The surface this antibody Fv covered on its target, a DUF1830 domain-containing protein from Cyanophyceae, centred on a β-strand with backbone groups free for pairing, surrounded by a mix of hydrophobic and charged side chains.

Target sequence: MTQTLDSLPSNQSGKILCGYFNATSQIQIARIANVPNCYLERVIFPGQRILFEAPPDAQLEIHTGTKVCAILSDNILCDRLRIN

Starting design: VH: EVQLVESGGGLVQPGGSLRLSCAASGFNLNVFDINWVRQAPGKGLEWVGEIDSIGGITTTHYAESVKGRFTISRDDSKNSLYLQMNSLKTEDTAVYYCARTDPWVLIRVDEEWRKDPWGQGTTVTVSS VL: DIVMTQTPLSLSVTPGQPASISCKSSQSLVKYEDINWLNWVLQKPGQSPQRLIYEATNRDSGVPDRFSGSGSGTDFTLKISRVEAEDVGVYYCMQHLSLVTFGQGTKLEIK

Binder residues carry H: for the heavy chain or L: for the light chain, and target residues have no prefix. Numbering is sequential along each chain and follows no antibody scheme. All structures and binding changes here were computed by a prediction model, and none was measured.

In the starting design, CDR-H3 ran alongside that strand, with H:Val105 and H:Ile107 making backbone hydrogen bonds to the stretch from Arg49 to Leu51. CDR-H2 sat by Phe21 and Arg49, while CDR-L1 covered the region from Phe45 to Gln48. Each variant was built on the best design so far and compared with it.

## Variant 1: H:Leu106Phe

With H:Leu106Phe, predicted binding held steady against the starting design. Both side chains at this CDR-H3 position rested against Leu51. Nearby, H:Ile107 picked up Leu40 and H:Asp110 lost its packing against Glu53. The aromatic ring apparently offered no net advantage, so leucine stayed.

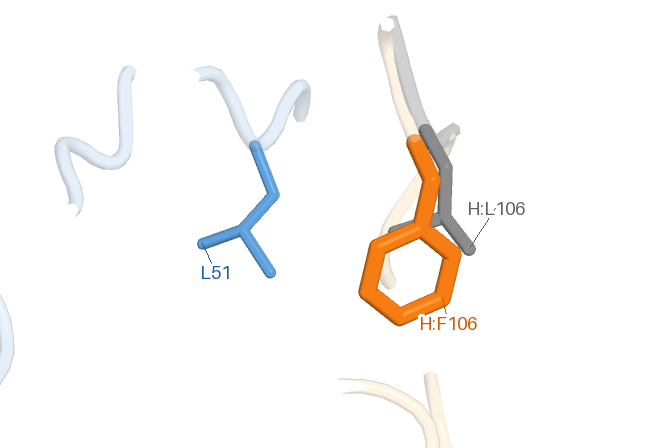
H:Leu106Phe beside target Leu51, with the old side chain in gray, the new one in orange and the target in blue. Throughout, dashed lines are the polar contacts of just the one model drawn; only those that persist from model to model count as bonds in the text.

## Variant 2: H:Arg108Ser

The H:Arg108Ser variant showed essentially unchanged predicted binding and was not kept. The CDR-H3 arginine had reached the backbone of Tyr39 with a hydrogen bond. That bond may have been dispensable here, although the modelled structure was too uncertain to say what the much shorter serine did.

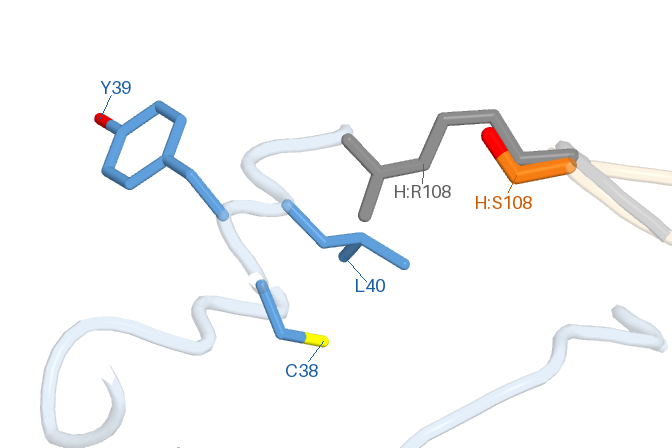
H:Arg108Ser with target Cys38, Tyr39 and Leu40.

## Variant 3: H:Pro103Thr

According to the model, H:Pro103Thr likely had little effect on binding. The CDR-H3 proline had leaned against Arg49, whereas threonine hydrogen-bonded to it. Exchanging a packing contact for a polar one seems to have been an even trade, and proline was retained.

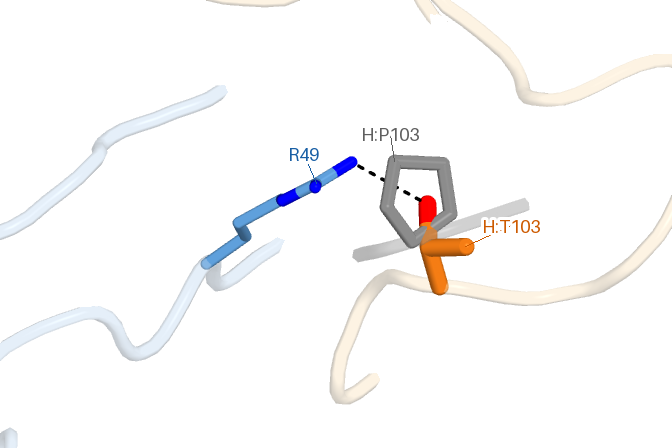
H:Pro103Thr next to target Arg49.

## Variant 4: H:Ile107Pro + L:Tyr32Met

With H:Ile107Pro + L:Tyr32Met, the binder was expected to hold the target less tightly, and the pair was dropped. H:Ile107 had lain against Arg42 and Ile50 while pairing with the Leu51 backbone. In CDR-L1, L:Tyr32 had contacted Phe45 and Gln48 and hydrogen-bonded to the Gly47 backbone.

Neither replacement could be placed reliably. Proline lacks a backbone NH and tends to disrupt strand pairing, which makes it a suspect, but its effect could not be separated from the loss of the tyrosine.

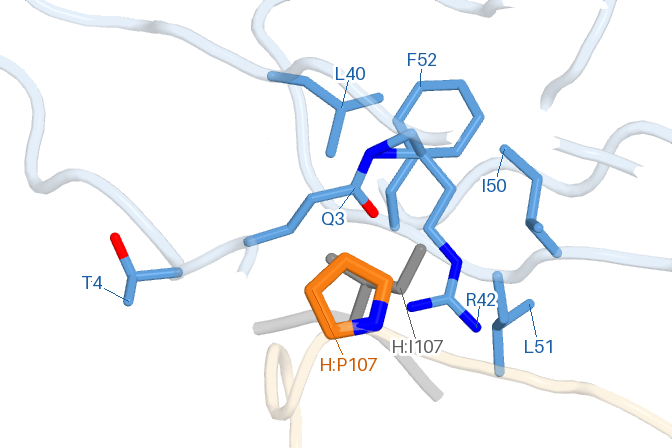
H:Ile107Pro among target residues including Arg42, Ile50 and Leu51.

## Variant 5: L:Tyr32Phe

L:Tyr32Phe left computed binding about level with the best design so far. Removing the hydroxyl eliminated the hydrogen bond to Gly47, but the ring still nestled against Phe45, Gly47 and Gln48. Elsewhere, H:Asp110 lost its backbone hydrogen bond and packing with Glu53, and H:Trp113 let go of Asn84. The hydroxyl appeared to be optional, but with nothing gained, tyrosine stayed.

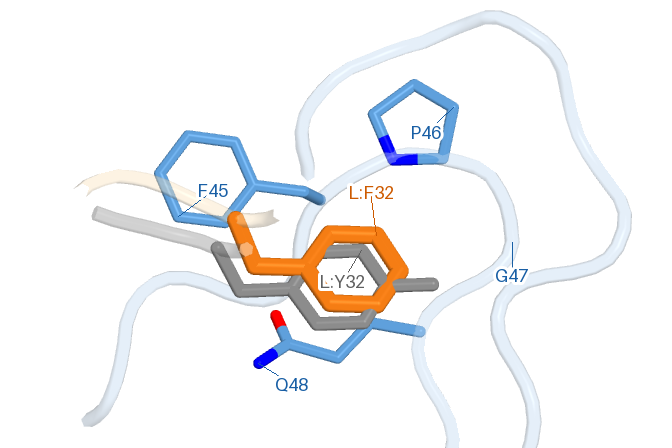
L:Tyr32Phe with target Phe45, Pro46, Gly47 and Gln48.

## Variant 6: H:Ile54Trp

The H:Ile54Trp variant showed about the same predicted binding and was set aside. This CDR-H2 isoleucine had touched Phe21 and Arg49. The model gave no dependable placement for tryptophan, so it remained unclear whether the larger side chain fitted that patch.

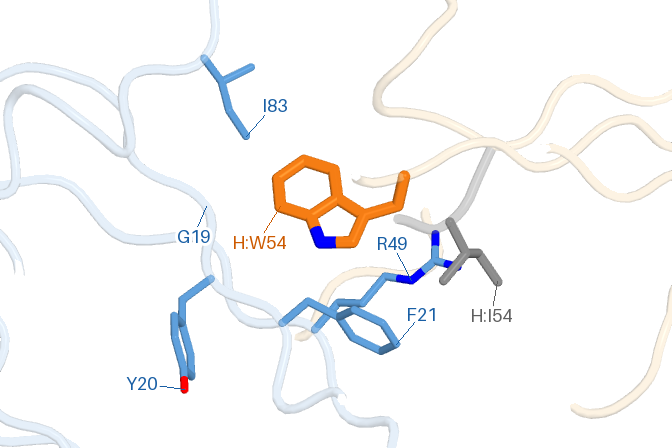
H:Ile54Trp near target residues including Phe21, Arg49 and Ile83.

## Variant 7: H:Val109Asn + L:Glu33Phe

Going by the model, H:Val109Asn + L:Glu33Phe likely diminished binding. The CDR-H3 valine had sat against Leu17, Phe52 and Glu53, and the CDR-L1 glutamate against Phe45. The new arrangement was uncertain. A polar amide may have suited the valine's largely hydrophobic site poorly, or the ring may have been a poor substitute for glutamate. Neither mutation was carried forward.

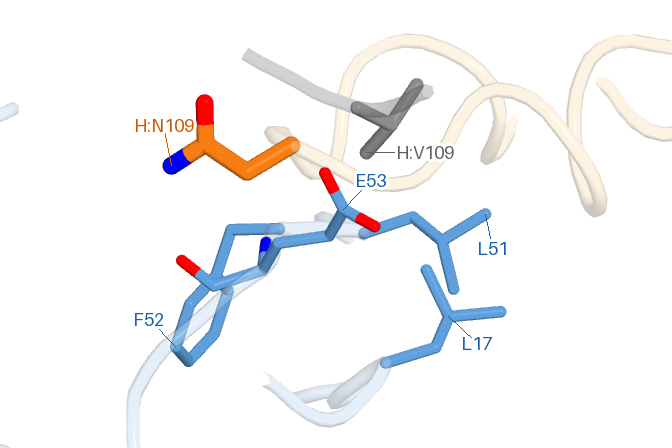
H:Val109Asn laid onto the earlier design's pose, with target Leu17, Leu51, Phe52 and Glu53.

## Variant 8: H:Val105Thr

With H:Val105Thr, the binder was predicted to grip the target far more tightly, and this became the best design so far. Threonine preserved the backbone pairing with Arg49 and Leu51 and turned valine's packing contact with Gln48 into a hydrogen bond. In CDR-H1, H:Val31 lost contact with Ile83.

Valine and threonine are similar in size, and both are β-branched and comfortable in strands. The likely benefit was that the hydroxyl gave the Gln48 amide a polar partner without disturbing the backbone.

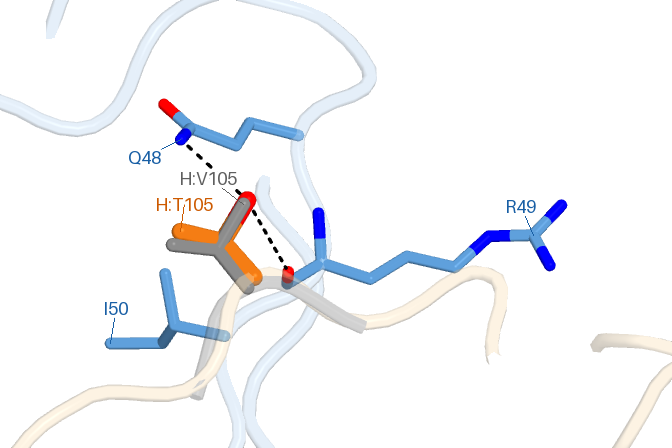
H:Val105Thr alongside target Gln48, Arg49 and Ile50.

## Variant 9: H:Ile107Asp

With H:Ile107Asp, predicted binding deteriorated sharply, and isoleucine was kept. An acid near Arg42 might look attractive, but isoleucine also covered the hydrophobic Ile50, and the model found no convincing arrangement with aspartate. Partly burying a charge is costly and aspartate is a poor strand former, so either could have contributed.

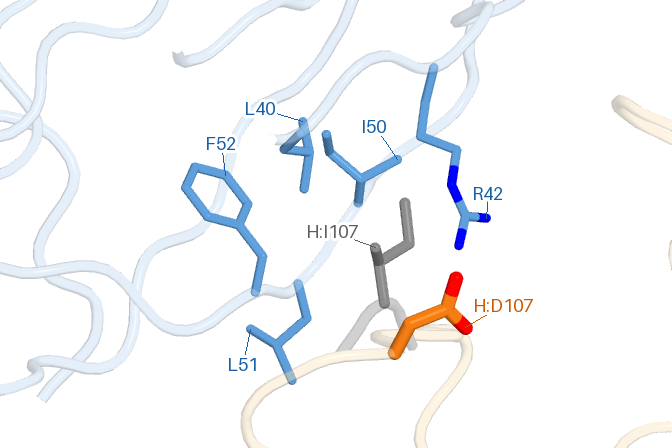
H:Ile107Asp laid onto the earlier design's pose, near target Arg42, Ile50 and Leu51.

## Variant 10: L:Glu33Tyr

The L:Glu33Tyr variant showed greatly reduced binding in the model and was discarded. Glutamate had lain against Phe45, and tyrosine could not be positioned with any certainty, so the contacts did not explain the drop. Together with variant 7, it suggested that an aromatic ring suited this position poorly despite the aromatic neighbour.

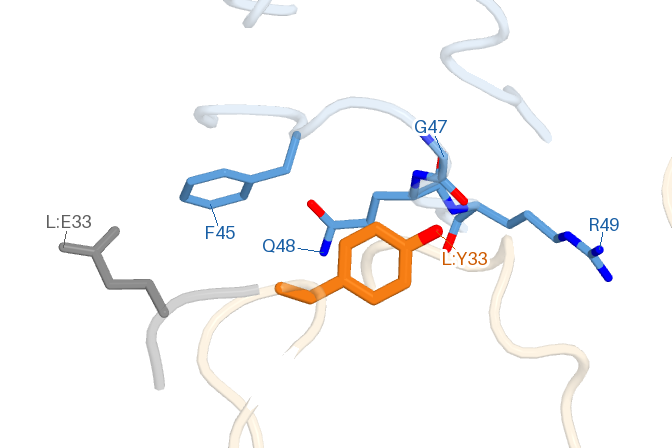
L:Glu33Tyr laid onto the earlier design's pose, with target Phe45, Gly47, Gln48 and Arg49.

## Variant 11: H:Arg108Tyr

The prediction was that H:Arg108Tyr likely weakened binding, so arginine stayed. In the best design so far, it hydrogen-bonded to the backbones of Cys38 and Tyr39 and rested on Leu40. Tyrosine only grazed Tyr39 and Glu53, although H:Val31 regained Ile83.

Since serine had been tolerated, losing arginine was probably not the whole explanation. The rigid ring may have fitted badly, or arginine may have mattered more once H:Thr105 was present.

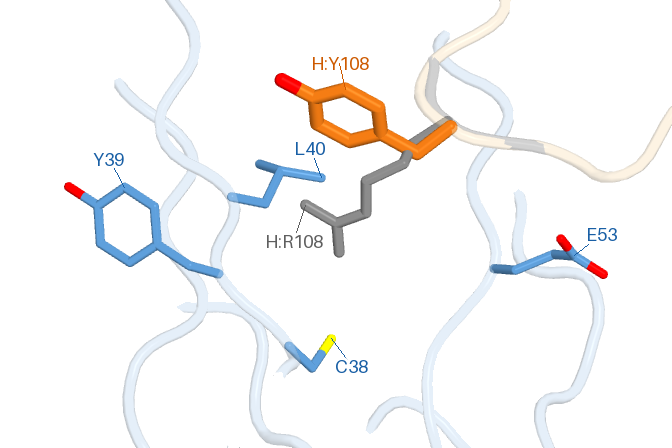
H:Arg108Tyr with target Cys38, Tyr39, Leu40 and Glu53.

## Variant 12: H:Pro103Ala + H:Asp110Arg

With H:Pro103Ala + H:Asp110Arg, the binder was expected to bind more strongly, and both CDR-H3 mutations were carried forward. Alanine kept little of proline's contact with Arg49. H:Asp110 had put a negative charge close to Glu53, whereas arginine formed a salt bridge with it and retained the packing and backbone hydrogen bond.

Elsewhere, H:Val31 met Ile83, H:Phe32 met Leu51, and H:Arg108 came near the similarly charged Lys15. Turning repulsion into attraction at Glu53 is a plausible reason for the gain, but neither mutation was tested alone.

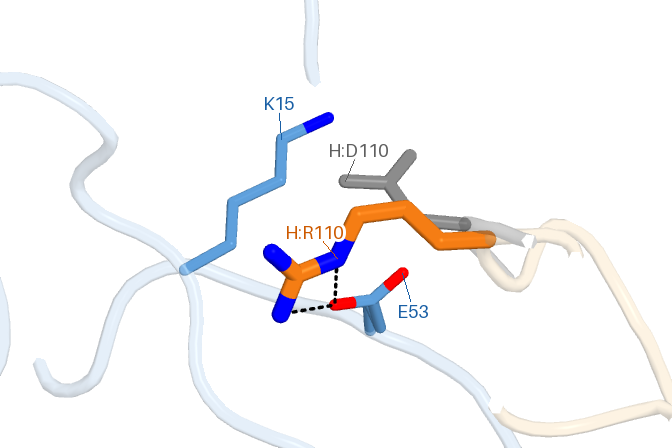
H:Asp110Arg with target Lys15 and Glu53.

## Variant 13: H:Ile107Met

With H:Ile107Met, computed binding fell far below that of the best design so far, and the mutation was dropped. Methionine still touched Arg42 and Ile50 and paired with the Leu51 backbone, but the binder shifted on the target. The contacts alone did not account for the loss. Taken with the proline and aspartate variants, it hinted that the site needed isoleucine's compact, β-branched shape as well as its hydrophobicity.

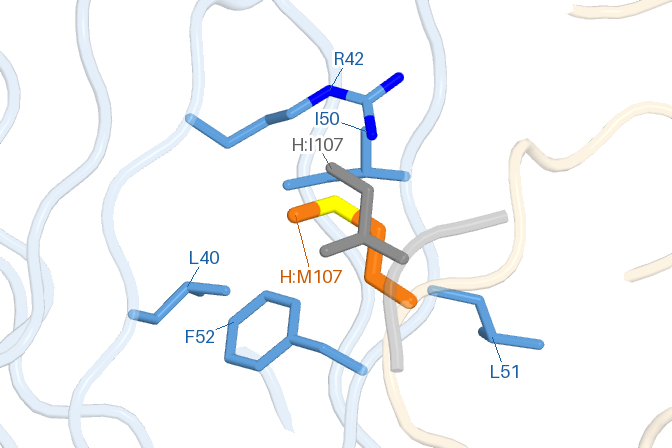
H:Ile107Met among target Leu40, Arg42, Ile50, Leu51 and Phe52.

## Variant 14: H:Trp104Tyr + H:Trp113Met

The H:Trp104Tyr + H:Trp113Met variant showed much weaker predicted binding, so both CDR-H3 tryptophans stayed. H:Trp104 had spread across Gly19, Arg49, Ile50, Leu51 and Ile83, while H:Trp113 covered Leu17. Neither new side chain had a trustworthy position. Smaller residues may have covered these surfaces less well, though the loss could not be assigned to either one.

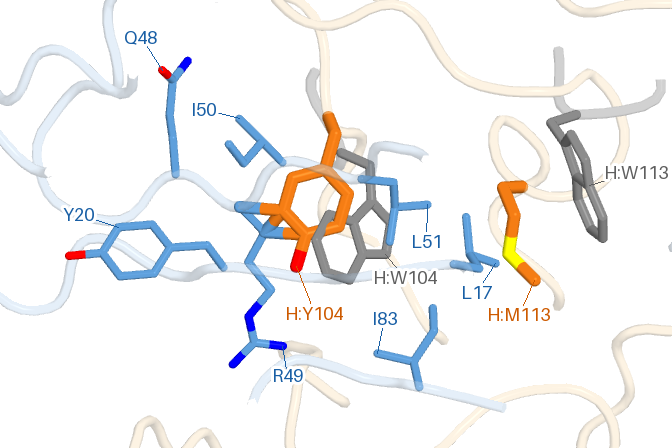
H:Trp104Tyr + H:Trp113Met with target residues including Leu17, Arg49, Ile50, Leu51 and Ile83.

## Variant 15: H:Ala103Arg

According to the model, H:Ala103Arg likely enhanced binding, and it joined the best design so far. Like alanine, arginine only brushed Arg49, so direct contact did not explain the result. The new interaction was a salt bridge between Arg49 and H:Asp52 in CDR-H2. The arginine may have acted indirectly, perhaps by helping to arrange the neighbouring binder loops.

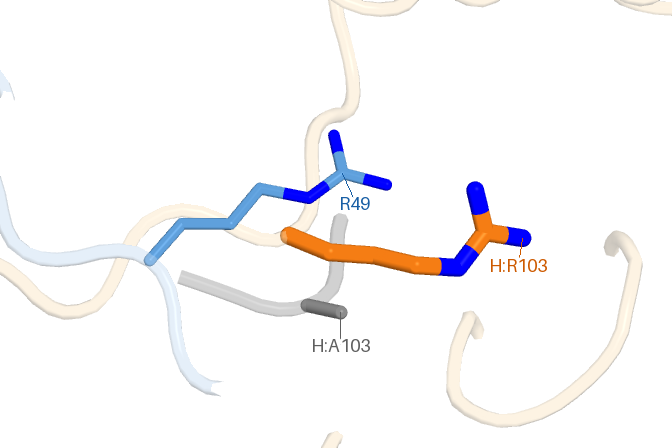
H:Ala103Arg near target Arg49.

## Variant 16: L:Ile35Gln

With L:Ile35Gln, the binder was expected to bind much as before, and the mutation was not kept. Both side chains at this CDR-L1 position made only glancing contact with Gln48. The site was probably too peripheral for the change in polarity to matter.

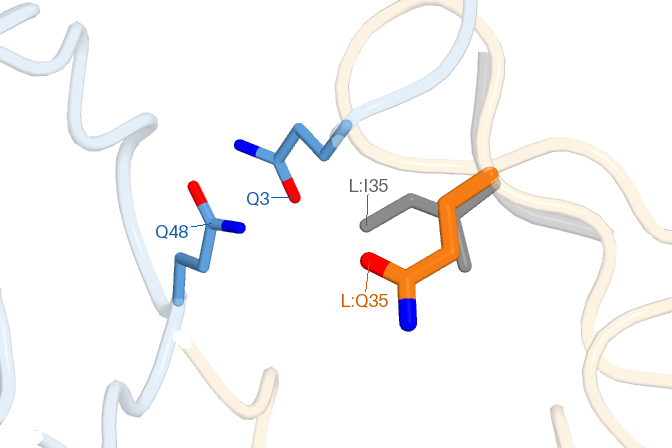
L:Ile35Gln with target Gln3 and Gln48.

## Variant 17: H:Trp104Glu + H:Arg108Phe

With H:Trp104Glu + H:Arg108Phe, predicted binding deteriorated severely, and the pair was rejected. Glutamate still reached Arg49 and Leu51 but gave up tryptophan's contacts with Gly19, Ile50 and Ile83. Phenylalanine kept arginine's contact with Leu8 and added Asp6, but the hydrogen bonds to the Tyr39 and Glu53 backbones disappeared. H:Ile107 also picked up Leu40. Reduced hydrophobic coverage and lost hydrogen bonds could both have contributed.

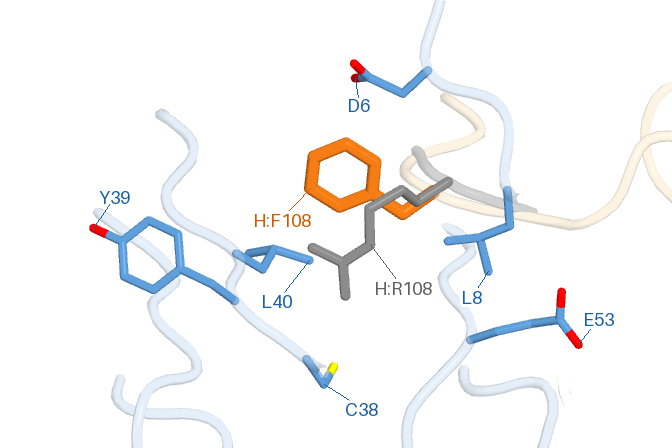
H:Arg108Phe with target residues including Asp6, Leu8, Tyr39 and Glu53.

## The resulting design

The best design overall was variant 15, which differed from the start by H:Pro103Arg + H:Val105Thr + H:Asp110Arg. Its predicted binding was far better than the starting design's, and its interface was modelled with confidence.

Final sequence: VH: EVQLVESGGGLVQPGGSLRLSCAASGFNLNVFDINWVRQAPGKGLEWVGEIDSIGGITTTHYAESVKGRFTISRDDSKNSLYLQMNSLKTEDTAVYYCARTDRWTLIRVREEWRKDPWGQGTTVTVSS VL: DIVMTQTPLSLSVTPGQPASISCKSSQSLVKYEDINWLNWVLQKPGQSPQRLIYEATNRDSGVPDRFSGSGSGTDFTLKISRVEAEDVGVYYCMQHLSLVTFGQGTKLEIK

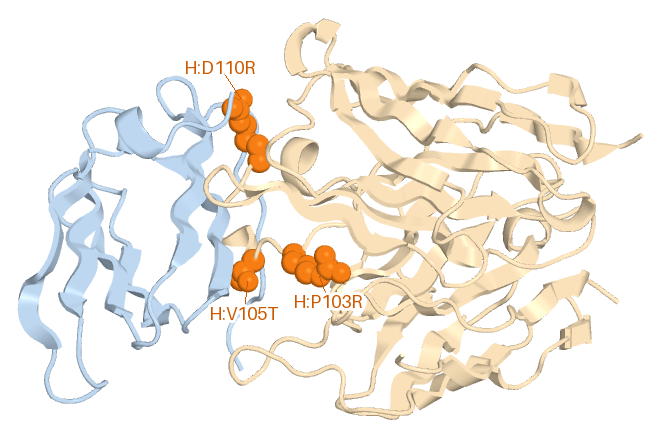
The whole final complex, with the target in pale blue, the binder in pale orange and the side chains that differ from the start as orange spheres.

## What this target wants from a binder

The predictions favored a CDR-H3 that paired its backbone with the target strand at Arg49, Leu51 and Glu53. Along that loop, they preferred a broad aromatic at H:Trp104, a small β-branched hydrogen-bonding partner for Gln48 at H:Thr105, and a β-branched hydrophobe against Arg42 and Ile50 at H:Ile107. Single mutations supported the last two, while the case for H:Trp104, and for hydrophobic residues at H:Val109 and H:Trp113, rested on paired changes.

Around that core, the favored design matched the target's charges: H:Arg110 faced Glu53, H:Asp33 and H:Asp52 faced Arg49, and L:Glu33 faced Lys67. H:Arg103 was preferred over alanine, apparently for indirect reasons. The L:Tyr32 ring lay against Phe45, with its hydroxyl seemingly optional.

The predictions argued against aspartate or methionine in place of H:Ile107, and against tyrosine in place of L:Glu33 or H:Arg108. Less directly, they also argued against putting proline in the paired strand or shrinking H:Trp104.